The target is Gp64 from Naesvirus.

Target sequence: MPQPTNTELAARYKKLPVDQFTITELTDALGVEVSAALLGTSKRAVYTVRNTNVLGIERHKLLIDAVRSKETECRERLLFMLQRRERREASRAAKAARADDKQ

Starting nanobody (numbered sequentially, like the target): QVQLQESGGGLVQAGGSLRLSCAASGSIRSILSMGWYRQAPGKQRELLASINGDDKIYYADSVKDRFTISRDNAKNTVYLQINSLKPEDTAVYYCNSISTDSDGDFGVYWGQGTQVTVSS

Modelled complex:
């Protein structure tokens, strides 16, 4: 599937309600260290729940409420993290293509 | 940079009460959350209560009916009233603050901890 553009990412995360965010989206919006602190757990445990997308109802609500309390900042952070990930993937692909051509 | 100063811990008899205080100072642009943890020897650190910038409050089930968190927004200070204390509440109690710095990044800041000891 094609990578979303920066404009498409911005449009999605301007309108998507916070209570529809995945655990990955919530923890990208807050940051993993912040999410671990909010949940009272380790960063490793946060990565685990990002992979499973499963969190108890009260802990899930805690993350949603935290994002809502600073919604503008959190949506900006989420967009930054998604765009950064897209740039890193593009850079790795370009580097790999150049290495193959060189030989 | 944010500093947290905790106070109010001590030795108390079972059934007693304490009020913990945590004052945040330093370069604080905005506060996402302030909260209280505890850690007993040999146990994992446990979130007890937190309050966010919209005054939304979370309590862990283990303390929901006995502990009350509140905030003085003018002083960047949170309080934890801990009532009906039991020996199993014995722990080091930590305050944290999650706030944005001047660059807009969230940081997690911890106090040094205050000991609460509940005797039977």
């Amino acid at each position: 599937m094609p990578q979303p553009t920066n404009t498409e990412l911005a449009a999605r995360y301007k309108k998507l309600p916070v209570d529809q965010f995945t655990i990955t989206e919530l923890t990208d919006a807050l940051g993993v260290e912040v999410s671990a602190a909010l949940l009272g757990t380790s960063k490793r445990a946060v990565y685990t729940v990002r992979n499973t997308n499963v969190l108890g109802i009260e802990r899930h609500k805690l993350l949603i409420d935290a994002v809502r309390s600073k919604e503008t900042e959190c949506r900006e952070r989420l967009l930054f993290m998604l765009q950064r990930r897209e740039r890193r993937e593009a850079s790795r692909a370009a580097k790999a293509a150049r290495a193959d051509d060189k030989q | 940079q944010v500093q947290l100063q905790e106070s109010g811990g001590g030795l108390v008899q079972a059934g007693g009460s304490l009020r913990l205080s945590c004052a945040a100072s330093g370069s604080i642009r905005s506060i996402l959350s302030m909260g209280w943890y505890r850690q007993a020897p040999g146990k994992q650190r446990e979130l007890l209560a937190s309050i966010n910038g919209d005054d939304k409050i979370y309590y862990a089930d283990s303390v929901k009916d006995r502990f009350t968190i509140s905030r003085d927004n003018a002083k960047n200070t949170v309080y934890l009233q801990i009532n009906s204390l039991k020996p199993e509440d014995t722990a080091v109690y930590y305050c944290n603050s999650i706030s944005t710095d001047s660059d807009g990044d969230f940081g997690v800041y911890w106090g040094q901890g205050t000991q609460v000891t509940v005797s039977s």

All structures and binding outcomes here come from computation, not from experiments.

The first design makes D54G in the nanobody's CDR2, and predicted binding is essentially unchanged. The aspartate rests against target S69, while glycine only grazes it. That contact seems to contribute little, and the starting sequence stays as the current lead.

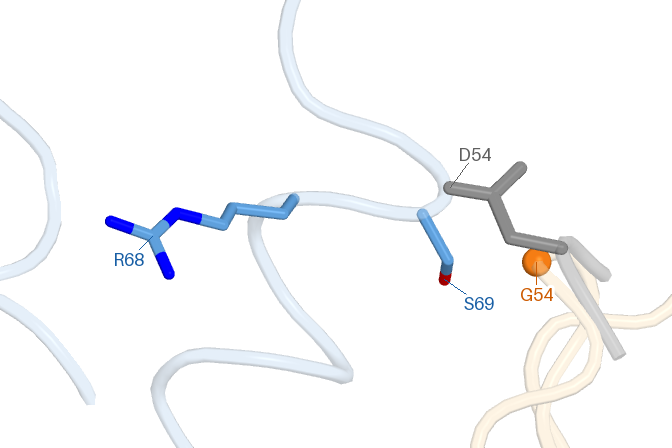
D54G beside target R68 and S69, with the old side chain in gray, the new one in orange and target residues in blue. The close-ups each come from a single predicted structure, whose polar contacts are dashed; the description keeps to bonds found in a majority of the models.

N52L, also in CDR2, is predicted to improve binding. The asparagine hydrogen bonds to the backbone of target D65, whereas leucine lies against L62 and D65. Nanobody Y58 also gains hydrogen bonds to target K61 and D65. The nonpolar contact and the new bonds may together outweigh the bond given up. This becomes the current lead.

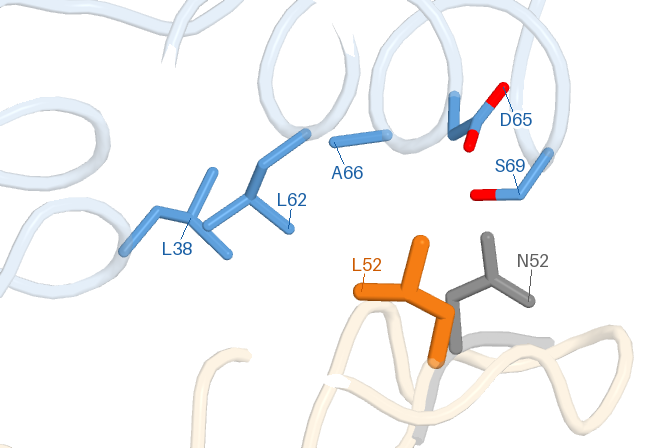
N52L with target L38, L62, D65, A66 and S69.

With I57K in CDR2, the prediction stays about level. Neither isoleucine nor lysine makes steady contact with the target, so the added charge has no obvious partner. The mutation is not kept.

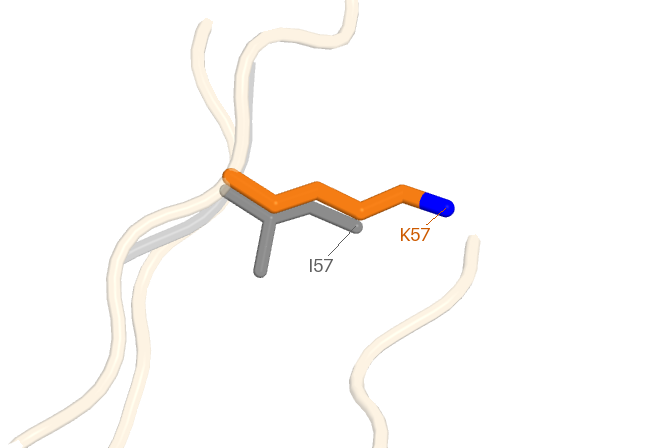
I57K, with no target residue close enough to draw.

Pairing S30P in CDR1 with S99T in CDR3 leaves predicted binding about the same. Position 30 only brushes target K70 as either residue, and position 99 has no steady contact. Elsewhere, nanobody T100 meets target K70, D105 forms a salt bridge with R77, and F106 reaches L30. However, nanobody Y58 loses its new hydrogen bonds and V108 leaves target A37. Gains and losses may cancel, and the lead stands.

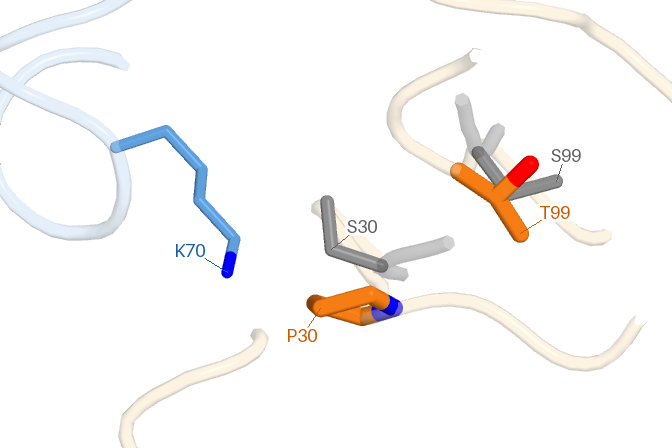
S30P and S99T, shown with target K70.

I31V in CDR1 makes no real difference to predicted binding. Both side chains only skim target K70. The salt bridge from nanobody D105 to target R77 appears again without any benefit, which suggests it is worth little. Valine is not adopted.

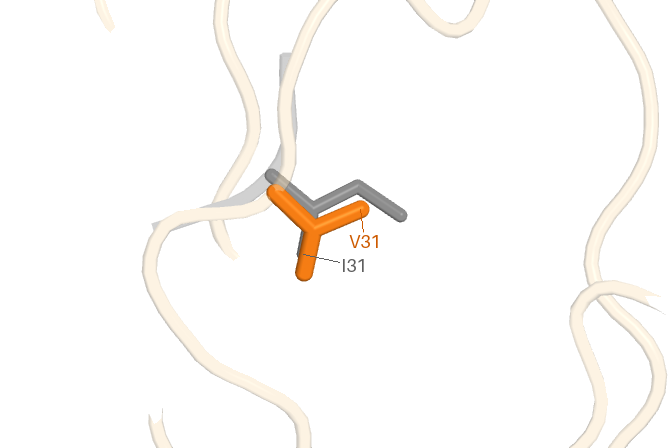
I31V, with no target residue within drawing range.

Next, S30P together with G107N in CDR3 comes out ahead in the prediction. Proline still only grazes target K70, and position 107 has no steady contact before or after. The changes are elsewhere: framework Y37 gains a hydrogen bond to the backbone of target L38, nanobody Y58 lies against target E58, and the D105 salt bridge forms. Y58 gives up its bonds to target K61 and D65, and nanobody V108 loses target E33.

The benefit is presumably indirect, perhaps through loop shape, and this design cannot assign it to either mutation. Both enter the current lead, alongside N52L.

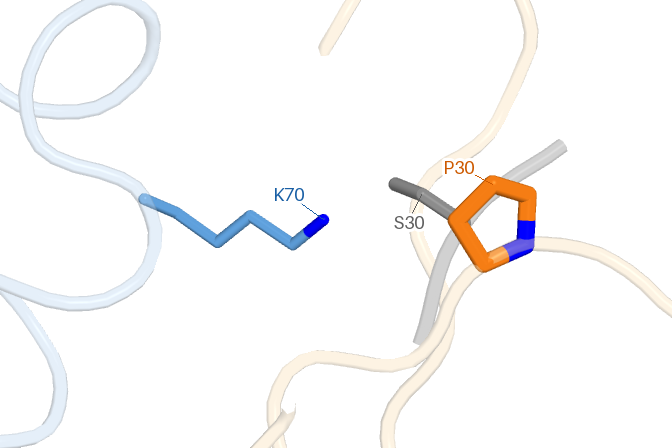
S30P next to target K70.

The reversion L52N, combined with S102P in CDR3, leaves predicted binding roughly unchanged. Asparagine trades leucine's contact with target D65 for the original backbone hydrogen bond, and position 102 makes no steady contact either way. Leucine's earlier advantage may therefore depend on the surrounding sequence, or the proline may mask its loss. The lead keeps L52 and S102.

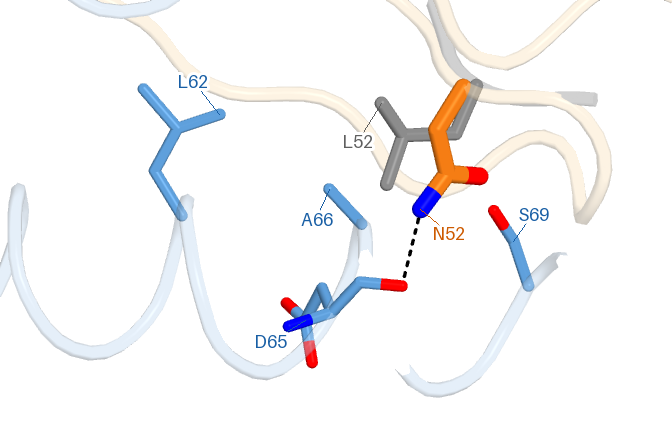
L52N with target L62, D65, A66 and S69.

Y58S in CDR2 plus I98L in CDR3 is predicted to impair binding severely. In the lead, the tyrosine covers target E58 and L62, and the isoleucine sits against V34 and L38. The variant cannot be placed on the target with confidence, so its contacts are unknown. Serine removes a broad aromatic surface and leucine moves a branch point at a hydrophobic patch. Either could be responsible, and both are dropped.

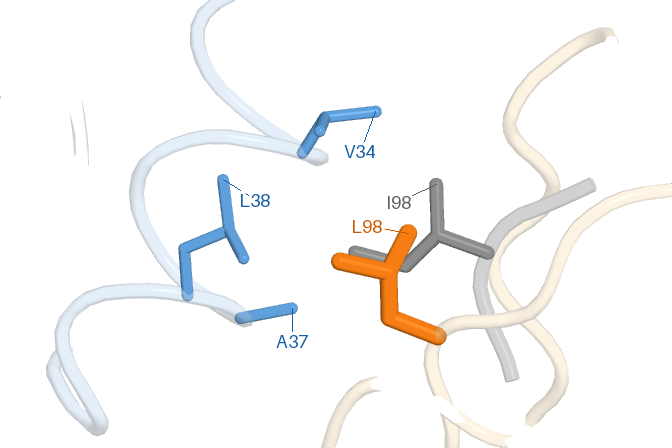
I98L with target V34, A37 and L38.

Two CDR1 mutations, I31E and L32W, come out far behind in the prediction. Glutamate loses position 31's faint contact with target K70. Tryptophan keeps leucine's contacts with target L30, A66 and K70, adds V34 and hydrogen bonds to S69. Meanwhile, nanobody F106 loses target K70 and the D105 salt bridge disappears. The large ring may crowd F106, although the glutamate could also be costly. The lead is retained.

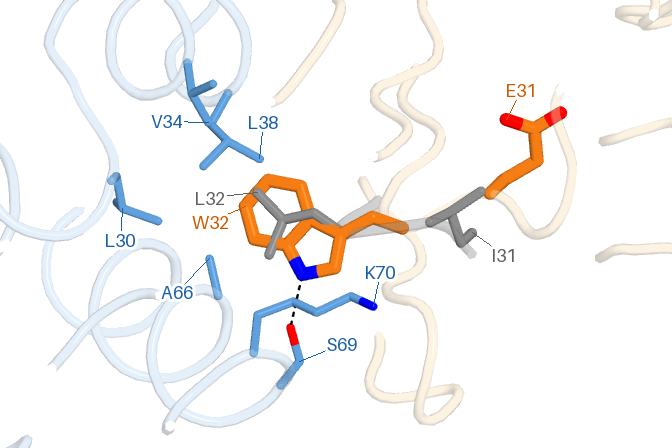
L32W and I31E, shown with target L30, V34, L38, A66, S69 and K70.

When I57K and S99T are made together, predicted binding is improved. Neither position has steady target contact before or after, so the contacts do not explain the result. Each appeared in a neutral design on an earlier lead, which hints that the pairing or the background matters. Both are carried into the new lead.

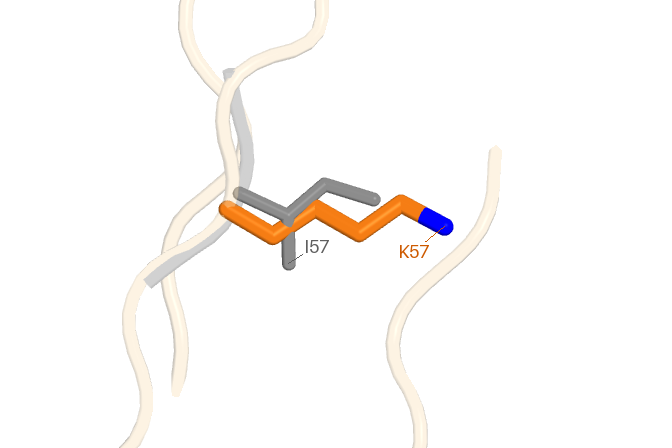
I57K, with no target residue near enough to show.

Predicted binding is reduced by D54G combined with G104Y in CDR3. Position 54 loses its light contact with target S69, and position 104 goes from grazing E73 to grazing F80. D54G was neutral earlier, so the tyrosine is the likelier cause, though it is not tested alone. It may restrict the loop while burying little surface. Neither mutation is kept.

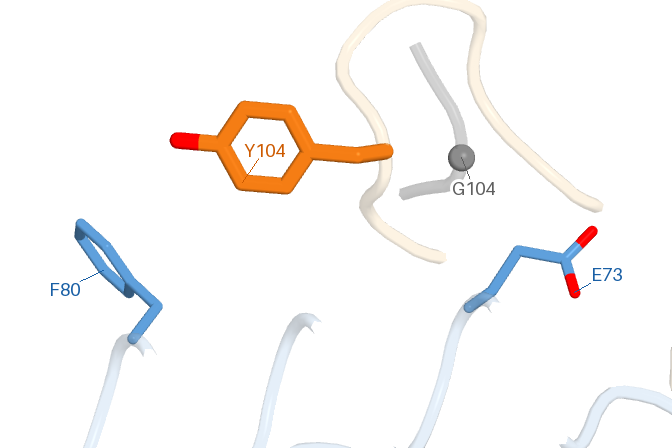
G104Y with target E73 and F80.

The combination of L32K and CDR3 mutation F106H falls far behind in the prediction. In the lead, L32 touches target A66 and K70, while F106 nestles among L30, V34, K70 and C74. No reliable bound arrangement emerges for the variant. Lysine brings a positive charge near target K70, and histidine puts a smaller, polar ring into a largely nonpolar site. Both are plausible liabilities, and the lead stays.

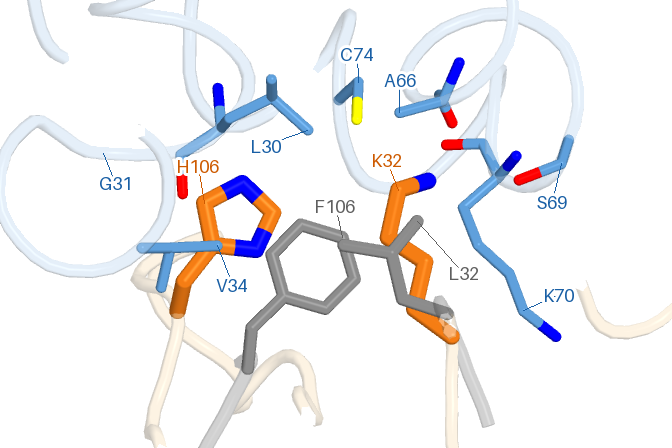
F106H and L32K, laid onto the earlier design's pose, with target L30, V34, A66, K70 and C74 among the residues drawn.

D105S in CDR3 leaves predicted binding about where it was. In this lead the aspartate makes only glancing contact with target R77, as does serine, and nanobody F106 now reaches R77 too. This supports the idea that the negative charge is dispensable. The lead keeps D105.

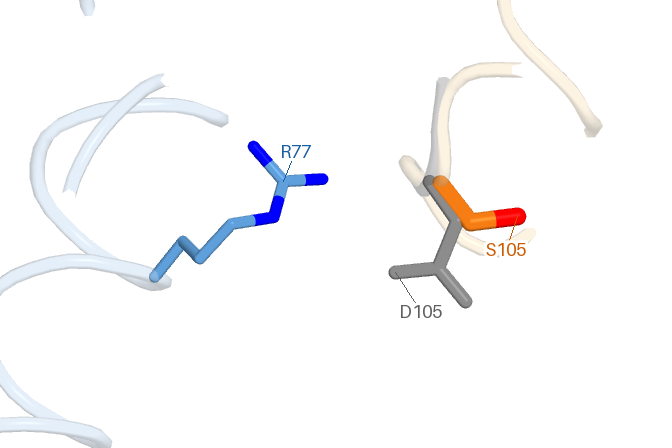
D105S beside target R77.

Reverting position 107 with N107G is predicted to impair binding sharply. Neither residue contacts the target steadily, yet nanobody Y37 and N96 lose their hydrogen bonds to the backbone of target L38 and A37, respectively. Nanobody V108 also leaves A37, and the only gain is T100 meeting target K70.

This single mutation shows that position 107 matters in the modelled complex. Glycine's flexibility may let CDR3 drift from the shape that supports those contacts. N107 stays.

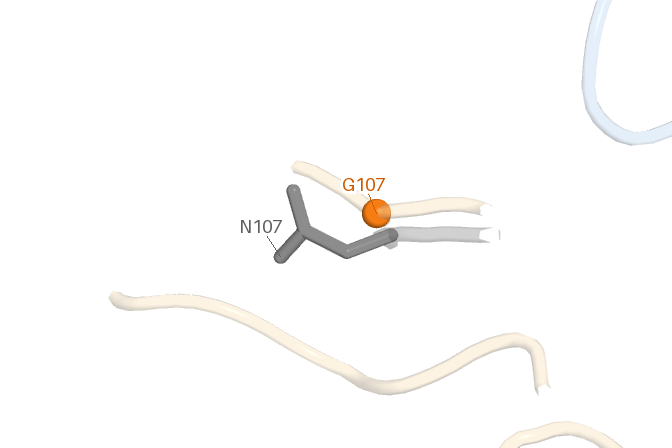
N107G, with no target residue close enough to appear.

With L52K, predicted binding is greatly reduced. Leucine lies against target D65, so lysine might look like a good salt bridge partner, but the variant has no trustworthy placement on the target. Both leucine and asparagine are tolerated here, which suggests that the site accepts compact, neutral residues better than a long, charged one. L52 is retained.

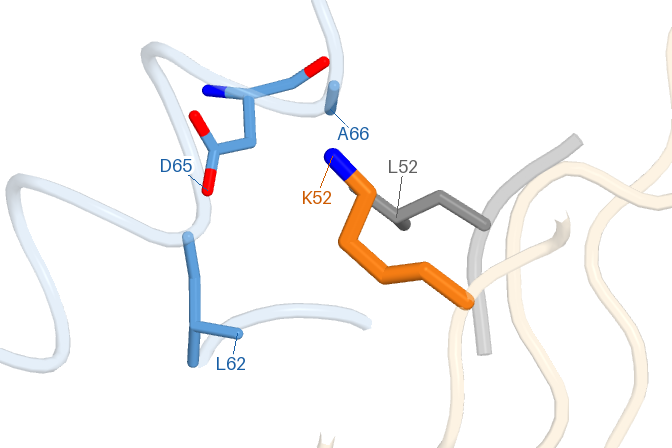
L52K with target L62, D65 and A66.

L32F with S102P comes out far behind in the prediction. Phenylalanine keeps the contacts with target A66 and K70 and adds L30 and L38, while nanobody F106 reaches target R77. Position 102 still makes no steady contact. S102P was part of a neutral design earlier, so suspicion falls on the ring, without proof. As with tryptophan, extra bulk at position 32 may disturb the fit despite touching more of the target. Neither mutation is adopted.

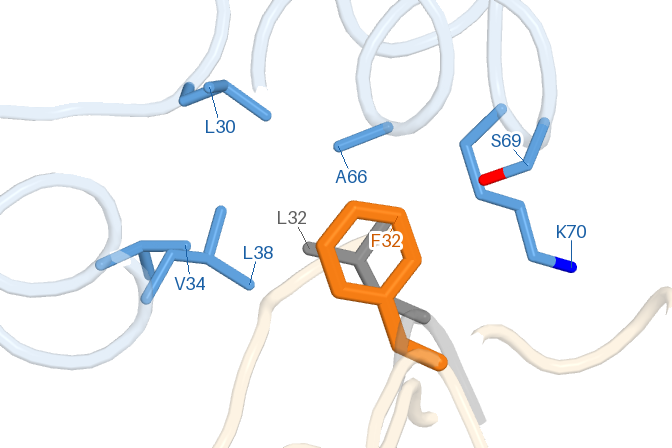
L32F with target L30, V34, L38, A66, S69 and K70.

The best design overall carries S30P, N52L, I57K, S99T and G107N. It is predicted to bind far better than the starting nanobody, and its interface is modelled with confidence.

Final sequence: QVQLQESGGGLVQAGGSLRLSCAASGSIRPILSMGWYRQAPGKQRELLASILGDDKKYYADSVKDRFTISRDNAKNTVYLQINSLKPEDTAVYYCNSITTDSDGDFNVYWGQGTQVTVSS

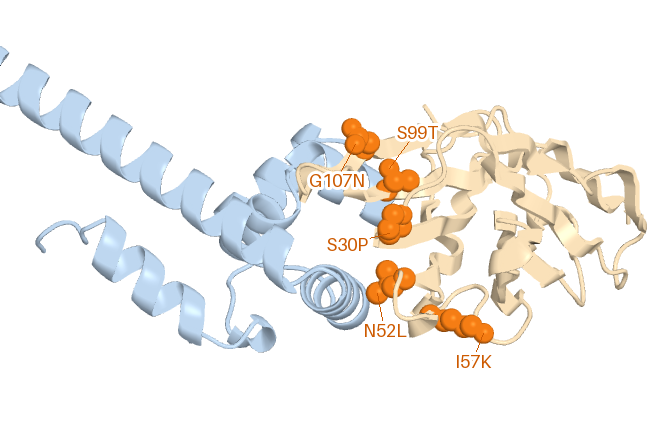
The final complex, with the target in pale blue, the nanobody in pale orange and side chains that differ from the start as orange spheres.

On this mostly helical face of Gp64, the predictions favor well-fitted hydrophobic side chains. Nanobody F106 sits among target L30, V34, K70 and C74, I98 meets V34 and L38, and L32 meets A66 and K70. Nanobody V108 and W110 cover target A37, while Y58 lies over E58 and L62. Designs that alter 32, 58, 98 or 106 all fare much worse in the prediction, though always as double mutants, so individual blame is uncertain.

The modelled polar anchors are nanobody Y37, bonded to the backbone of target A37 and L38, and N96, bonded to that of A37. Nanobody K56 adds a salt bridge to target D65, although it also sits near the like-charged K61. Away from direct contact, the predictions favor asparagine over glycine at nanobody position 107, along with the K57 and T99 pair. Position 52 does best with a compact, neutral residue such as leucine, while 54 and 105 each tolerate a smaller, uncharged replacement.

The predictions argue against lysine at 52 and glycine at 107. More tentatively, they disfavor aromatic or charged residues at 32, a polar ring at 106, reshaping 58 or 98, and bulk at 104.